User: What is the target, and how does the starting design, a 71-residue minibinder, sit on it?

Target, a bacterial adenylyl-sulfate kinase: MIIWLIGLSGAGKSTVGRIVAERLRQNCRNLVYLDGDDLREVWGDSPGHTIEGRALNAQRISHLCHLLDSQGIHAVTAILSIFPEWQAWNRAYFSRYFEIYFDVPLETVEARDPKGIYAAARAGREKNVVGIDIPFTPPLNADLILQPPEVLEPVDAIANRILDALPSLEMAE

Starting binder: RKITNEELVKQMNLESDEDMQKVMKMIIKMEFKVMKSDIDPEIKEKTRKGLLEIYDLVMKKYIKKKKEEKQ

Modelled complex:
């Protein structure tokens, strides 16, 4: 199963995703966690990526996740996803796909700004920031939507909500 | 749905040297994540072989492009 956490940078996807992956791994060894922070030097979650470059990266990540899925490896991914065509491709090509939308308001992620990305974009020091110069398109077919106030709860509580909503990682034969 | 590794590489739309190098680095990082995990050894090895097949297809495309640029 491929589990994809979707939302703006600063929404808490990586922090929650790591907790979810660690708890799932207690009962399932064939699981990896993926985010842009782990792979920054390769493809990065950097604000300098154009929308065209982000679309190519979205395609490449979806294809590599398909390989993992085909081998029976589960993945929790918090890599930024903004392209409906790749979200639809994931749902069509993965054996099981569970999509979680972190509906955190732009104002809230700007106030958090853990990487300083929104402040730099507002000051004109950065371009191609999703939510500022690149539109964020909410996923319309997410399997779980986390909205305020739930999406603003402590990270352990959010992780528990996700774990309660997830189907079993065991595959039907 | 199932898709072959050859078809995956075609769909990656790899036109520039930077794109090909980036995908090869993505594959190396993915392999490292899989091999460092406690995933079942048989599944690790099968997955490593699949990732190396994609890597080799991208590398062949890169080498072909470089030969054509020298001509």
């Amino acid at each position: 199963m491929i589990i994809w956490l979707i939302g703006l940078s600063g929404a808490g996807k990586s922090t929650v995703g790591r907790i979810v992956a660690e708890r799932l791994r207690q009962n399932c060894r064939n699981l990896v966690y993926l985010d842009g922070d782990d792979l920054r030097e390769v493809w990065g979650d950097s604000p300098g990526h154009t929308i065209e470059g982000r679309a190519l990266n979205a395609q490449r990540i979806s294809h590599l996740c398909h390989l993992l899925d085909s081998q029976g490896i589960h993945a929790v991914t918090a890599i930024l996803s903004i392209f409906p065509e790749w979200q639809a491709w994931n749902r069509a090509y993965f054996s099981r796909y569970f999509e979680i939308y972190f509906d955190v308001p732009l104002e809230t992620v700007e106030a958090r700004d853990p990487k300083g990305i929104y402040a730099a974009a507002r000051a004109g020091r950065e371009k191609n920031v999703v939510g500022i110069d690149i539109p964020f398109t909410p996923p319309l077919n997410a399997d779980l939507i986390l909205q305020p106030p739930e999406v603003l709860e402590p990270v352990d509580a959010i992780a528990n909500r996700i774990l309660d909503a997830l189907p079993s990682l065991e595959m039907a034969e | 749905r199932k898709i072959t590794n050859e078809e995956l590489v075609k769909q990656m739309n790899l036109e520039s040297d930077e794109d090909m190098q980036k995908v090869m680095k993505m594959i190396i990082k993915m392999e490292f994540k899989v091999m460092k995990s406690d995933i079942d050894p048989e599944i690790k090895e099968k997955t490593r072989k699949g990732l190396l097949e994609i890597y080799d297809l991208v590398m062949k495309k890169y080498i072909k492009k470089k030969k054509e640029e020298k001509q």

Advisor: All structures and binding outcomes here are computed, not measured. The binder's N-terminus and first helix lie against target Gln59, Arg60, His63, His66 and Tyr93. Its second helix covers target Leu34, Val42, Arg60, Leu64 and Leu68. The following loop meets target Arg29 and Asn30, and the third helix rests on target Leu67, Gln71 and Ile73.

User: Before I order the binder mutations p.Leu14Gln and p.Ile27Leu together, do they hurt binding?

Advisor: Yes, predicted binding suffers badly. Binder loop residue Leu14 only grazes target Arg60, and Ile27, in the second helix, grazes target Leu64. The variant has no reliable pose, and neither mutation can be singled out. The starting design remains the incumbent, the best so far.

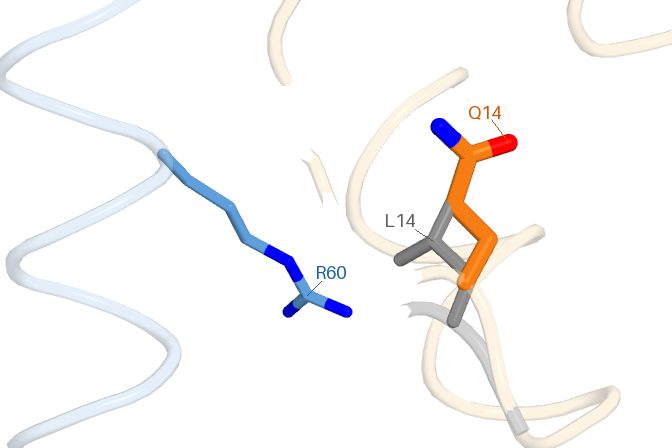
p.Leu14Gln near target Arg60, with the old side chain gray, the new one orange and target residues blue. These views use one predicted model apiece and draw its polar contacts as dashes; the description keeps to bonds found in a majority of the models.

User: Does p.Asp19Asn with p.Asp38Thr undermine what the incumbent does well?

Advisor: Yes, the prediction is far worse. Binder Asp19, in the second helix, forms a salt bridge with target Arg60, while loop residue Asp38 hydrogen-bonds through its backbone to target Arg29. No dependable pose emerges. Removing negative charges near arginines may be costly, but the two effects are inseparable.

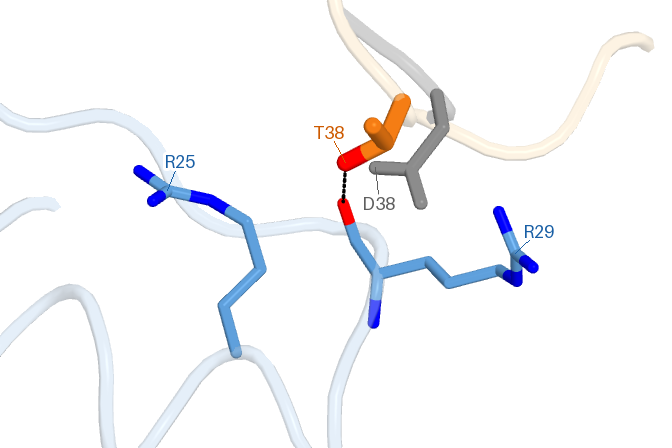
p.Asp38Thr beside target Arg25 and Arg29.

User: Can you tell me whether p.Lys22Ala improves or worsens binding?

Advisor: It greatly improves predicted binding and becomes the incumbent. In the binder's second helix, Lys22 brushes target Val42, His49, Asn57 and Arg60; alanine brushes only Arg60. Binder Met26 also loses its packing on target Val42. The gain plausibly comes from removing a positive charge beside that arginine.

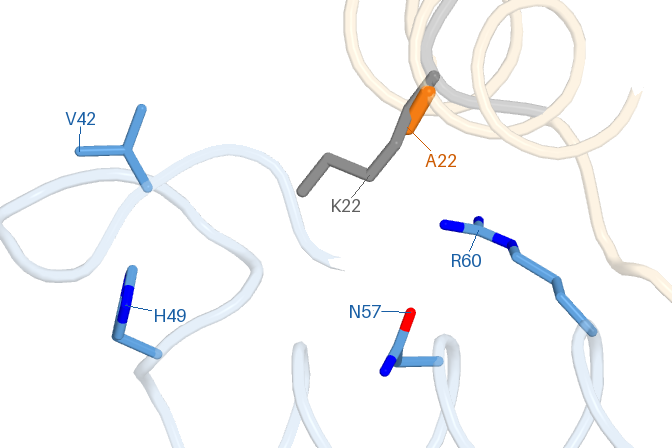
p.Lys22Ala with target Val42, His49, Asn57 and Arg60.

User: Does the p.Leu14Glu variant hold the target more tightly?

Advisor: Seemingly not; its predicted grip loosens sharply. Glutamate makes no lasting contact, even with target Arg60 nearby. Gains elsewhere, such as binder Asn13 against target Leu56, leave the drop unexplained. Both variants with a polar residue 14 fare badly, so leucine may support the binder's own shape.

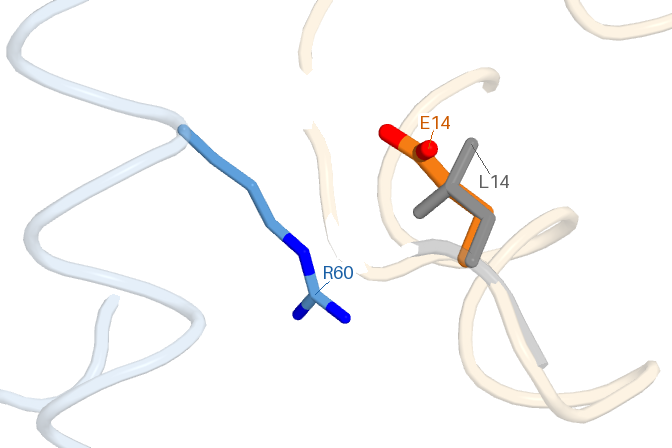
p.Leu14Glu near target Arg60.

User: Before p.Asp38Ser goes on the order sheet, does it hurt binding?

Advisor: No, it is predicted to be essentially neutral, so the incumbent stays. Serine keeps the loop's backbone hydrogen bond to target Arg29 and adds one to that residue's backbone. The charge here appears dispensable.

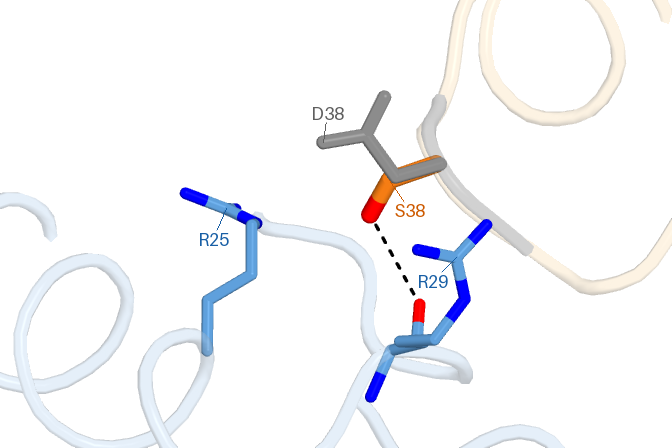
p.Asp38Ser beside target Arg25 and Arg29.

User: Does p.Met26Arg undermine the incumbent?

Advisor: Yes, severely, according to the prediction. Binder Met26, in the second helix, packs against target Asn57 and Arg60, whereas the variant finds no convincing pose. A flexible nonpolar side chain can lie along an arginine, but another arginine probably repels it.

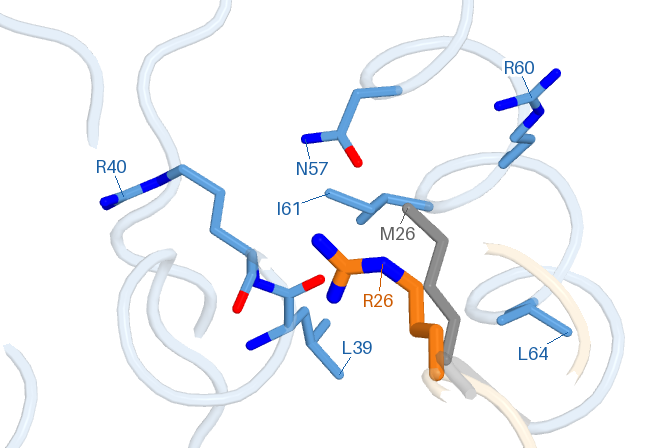
p.Met26Arg, laid onto the earlier design's pose, with target Leu39, Arg40, Asn57, Arg60, Ile61 and Leu64.

User: Does p.Ile3Leu with p.Gly50Ser improve or worsen binding?

Advisor: The pair improves predicted binding and is carried forward. Near the binder's N-terminus, Ile3 packs on target His66; leucine adds a backbone hydrogen bond there and reaches target Trp89 and Tyr93. In the third helix, Gly50 scarcely meets target Leu67, while serine packs against it, as binder Ile54 now does. Binder Asp38 also gains a salt bridge to target Arg29. Fuller packing may explain the gain, but neither mutation earns the credit alone.

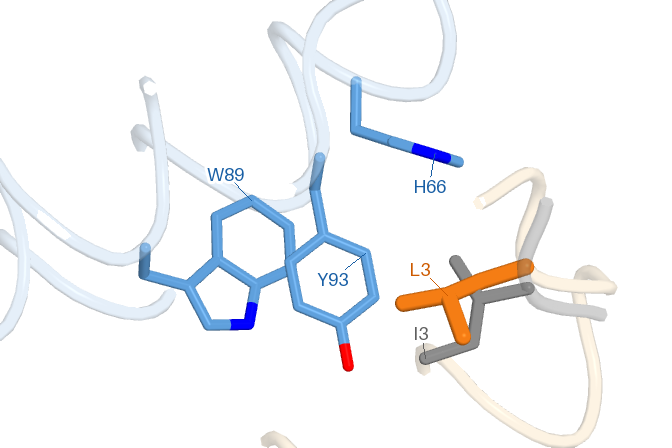
p.Ile3Leu with target His66, Trp89 and Tyr93.

User: Does the p.Ala22Ile variant hold on more tightly?

Advisor: Seemingly not; its modelled grip stays similar, and alanine remains. Like alanine, isoleucine only skims target Val42 and Arg60, now Asn57 too, while binder Met26 gains packing on target Ile61. That fits charge, more than size, being lysine's drawback here.

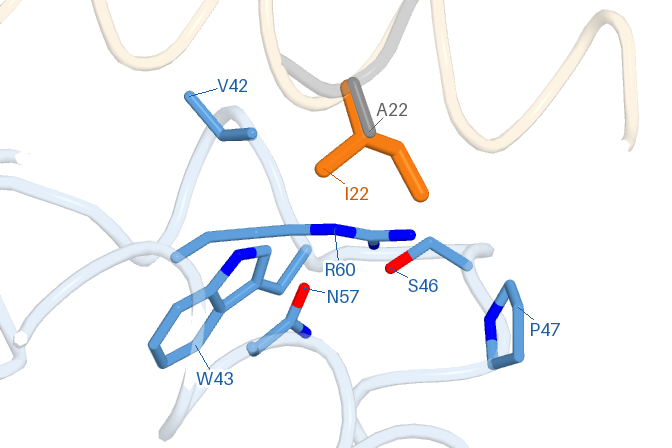
p.Ala22Ile with target Val42, Trp43, Ser46, Pro47, Asn57 and Arg60.

User: If I order p.Asp38Ser on the current incumbent, does binding suffer?

Advisor: No, the prediction is essentially unchanged, and aspartate stays. Serine trades the salt bridge with target Arg29 for a hydrogen bond to its backbone, and binder Arg1 gains one to target Tyr93. These may offset the lost charge pairing.

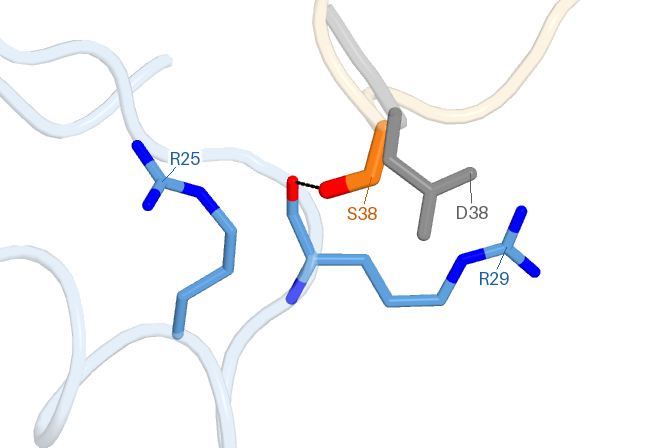
p.Asp38Ser beside target Arg25 and Arg29.

User: Does p.Met30Lys undercut the incumbent's strengths?

Advisor: Yes, predicted binding falls steeply. From the binder's second helix, Met30 nestles against target Leu34, Leu64 and Leu68. With lysine there is no trustworthy pose, probably because burying a charge among leucines is expensive.

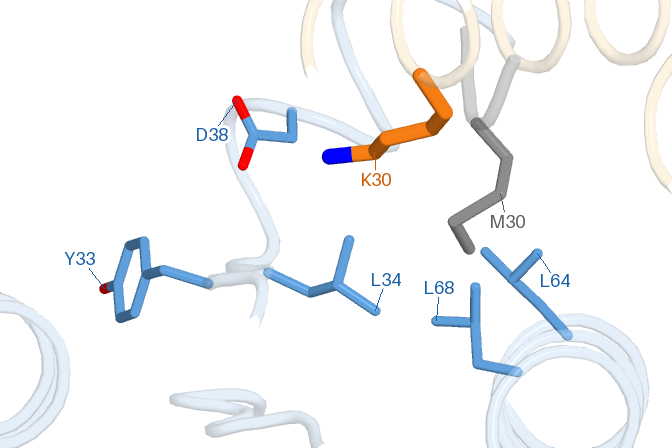
p.Met30Lys with target Tyr33, Leu34, Asp38, Leu64 and Leu68.

User: On this incumbent, does p.Met26Arg improve or worsen binding?

Advisor: It greatly worsens predicted binding. Binder Met26 now packs on target Val42, Trp43, Asn57, Arg60 and Leu64, and arginine again yields no settled pose. A largely nonpolar site bordered by a positive charge seems a poor home for it.

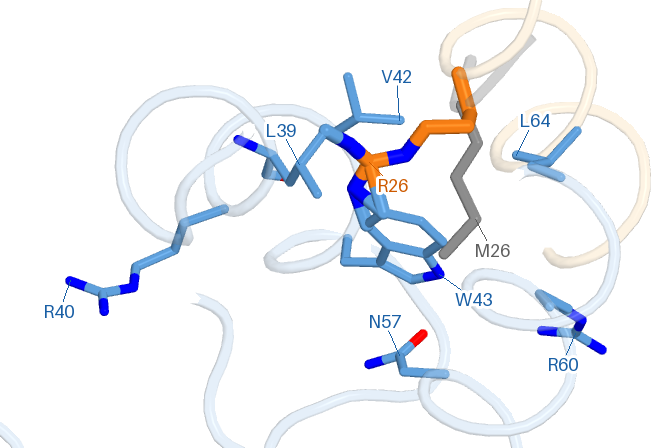
p.Met26Arg with target Leu39, Arg40, Val42, Trp43, Arg60, Asn57 and Leu64.

User: Does the variant with p.Arg1His and p.Ile43Val grip more tightly?

Advisor: Seemingly not; its predicted hold is similar, so neither is kept. Binder Arg1 makes a backbone hydrogen bond to target His66, whereas histidine packs on target Ala92 and Tyr93. In the third helix, valine preserves isoleucine's contact with target Ile73 and adds target Asn30.

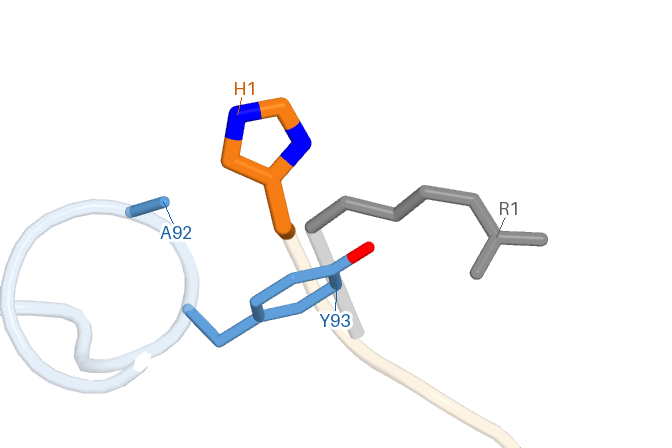
p.Arg1His beside target Ala92 and Tyr93.

User: Before I order p.Lys46Gln, does it hurt binding?

Advisor: No, it is computed to be neutral, and the incumbent stands. Lys46, in the binder's third helix, packs on target Gln71; glutamine hydrogen-bonds to its side chain and backbone, while binder Met26 loses target Asn57. The new bonds may merely replace bonds to water.

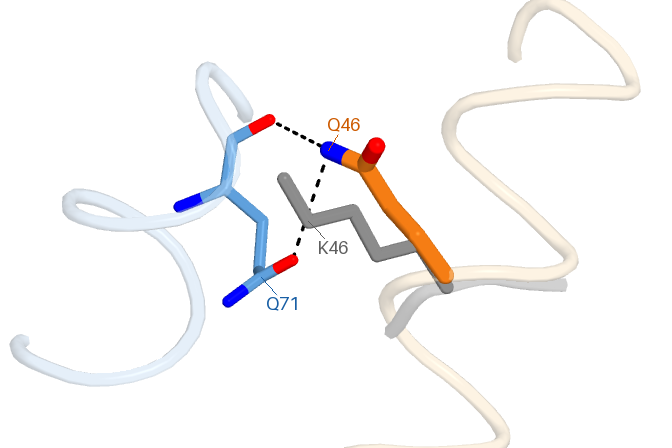
p.Lys46Gln beside target Gln71.

User: Does p.Ile54Trp undermine what the incumbent does well?

Advisor: No, it builds on it, improving predicted binding, and becomes the incumbent. In the binder's third helix, Ile54 packs only on target Leu67; tryptophan spans target His63, Leu64 and Leu67. Binder Leu8 gains a backbone hydrogen bond to target His63 and packing on target Trp89. The broad ring's coverage apparently outweighs packing lost at binder Asp19, Met26 and Lys33.

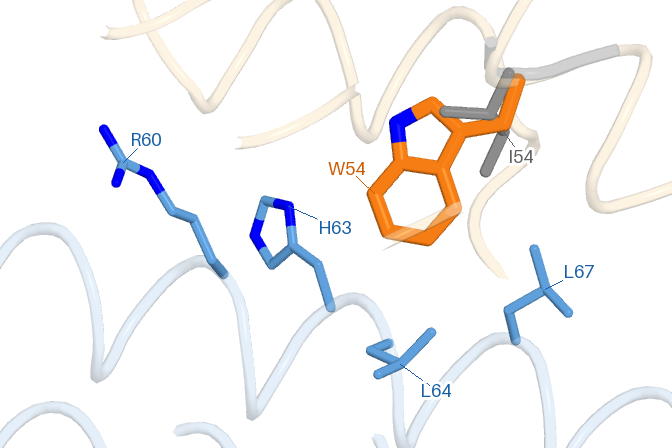
p.Ile54Trp with target Arg60, His63, Leu64 and Leu67.

User: Can you tell me whether p.Glu18Lys with p.Asp40Asn improves or worsens binding?

Advisor: Neither; the prediction looks neutral, and the pair is not adopted. Binder position 18, in the second helix, makes no stable contact either way. In the loop, asparagine keeps Asp40's backbone hydrogen bond to target Asn30 but loses the side-chain one and the salt bridge to target Arg29. Binder Asp38 also loses its salt bridge to target Arg25, so these charge pairs seem expendable.

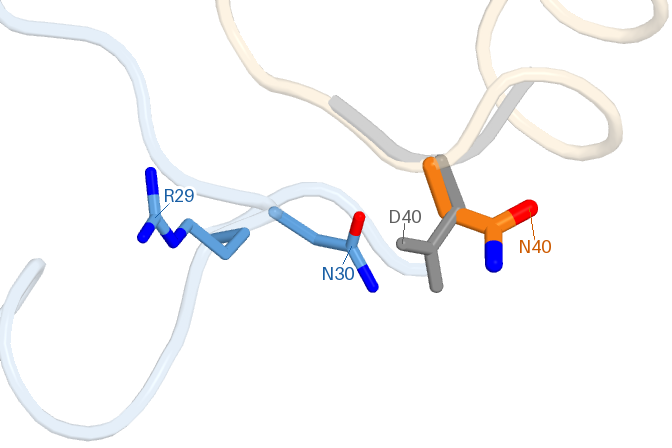
p.Asp40Asn beside target Arg29 and Asn30.

User: Does p.Glu18Lys alone hold the target more tightly?

Advisor: Seemingly not; the modelled grip is similar, so glutamate stays. Neither side chain engages the target, which probably explains why reversing the charge is tolerated. Binder Leu8 loses contacts with target His63 and His66 at no evident cost.

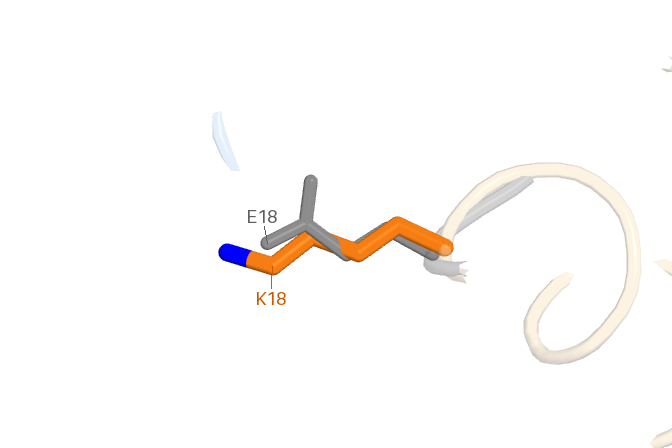
p.Glu18Lys, with no target residue close enough to draw.

User: Before I put p.Leu51Tyr on the order sheet, does it hurt binding?

Advisor: Yes, predicted binding suffers, so leucine stays. Leu51, in the binder's third helix, packs on target Leu67. Tyrosine also reaches target Leu64 and Leu68 and hydrogen-bonds to the Leu64 backbone. However, binder Met30 loses target Leu68, and binder Leu8 loses target His66, suggesting that the larger ring crowds an occupied patch.

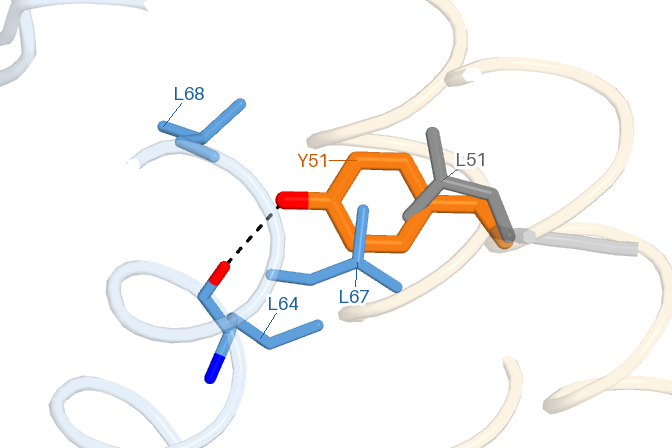
p.Leu51Tyr with target Leu64, Leu67 and Leu68.

User: Does p.Val34Ala undermine the incumbent?

Advisor: Yes, the predicted loss is large. Val34, in the binder's second helix, only grazes target Leu68, and alanine loses even that. Binder Met30 comes off target Leu34, and binder Leu8 loses its hydrogen bond to target His63. Valine may brace the packing around it.

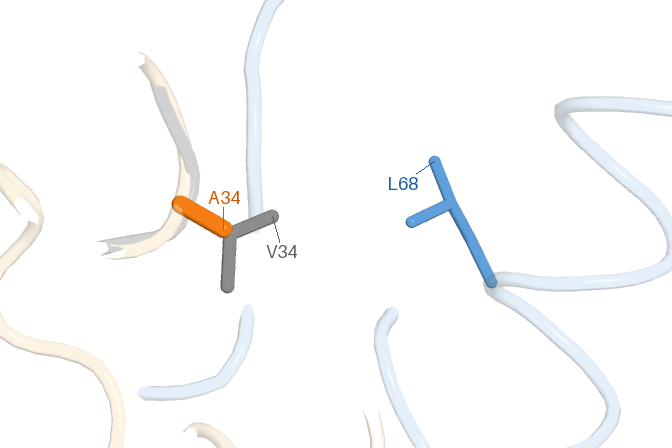
p.Val34Ala near target Leu68.

User: Which design is best overall, and what does this target want?

Advisor: The best carries p.Ile3Leu, p.Lys22Ala, p.Gly50Ser and p.Ile54Trp. It is predicted to bind far better than the start, with a confidently modelled interface.

Final binder: RKLTNEELVKQMNLESDEDMQAVMKMIIKMEFKVMKSDIDPEIKEKTRKSLLEWYDLVMKKYIKKKKEEKQ

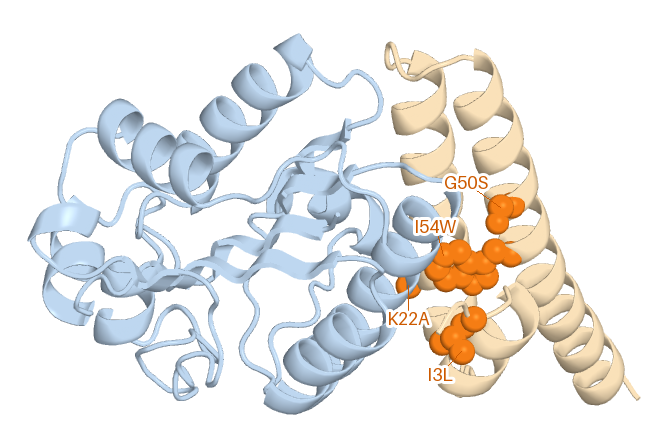
The final complex, with the target pale blue, the binder pale orange and side chains differing from the start as orange spheres.

The predictions favor nonpolar coverage of target Leu34, Leu64, Leu67 and Leu68, with methionine at binder positions 26 and 30, leucine at 51 and tryptophan at 54, which also reaches target His63. Binder Leu3 against target Trp89 and Tyr93, and Ser50 against target Leu67, are favored as a pair. Near target Arg60, they favor an uncharged binder residue 22, and the Asp19 salt bridge is prudent to keep, though never tested alone.

Binder positions 1, 18, 40, 43 and 46 tolerate the substitutions tried, and 38 accepts serine. The predictions argue against positive charge at binder 22, 26 or 30, tyrosine at 51, a polar residue at 14 and shrinking Val34, even though Leu14 and Val34 hardly reach the target.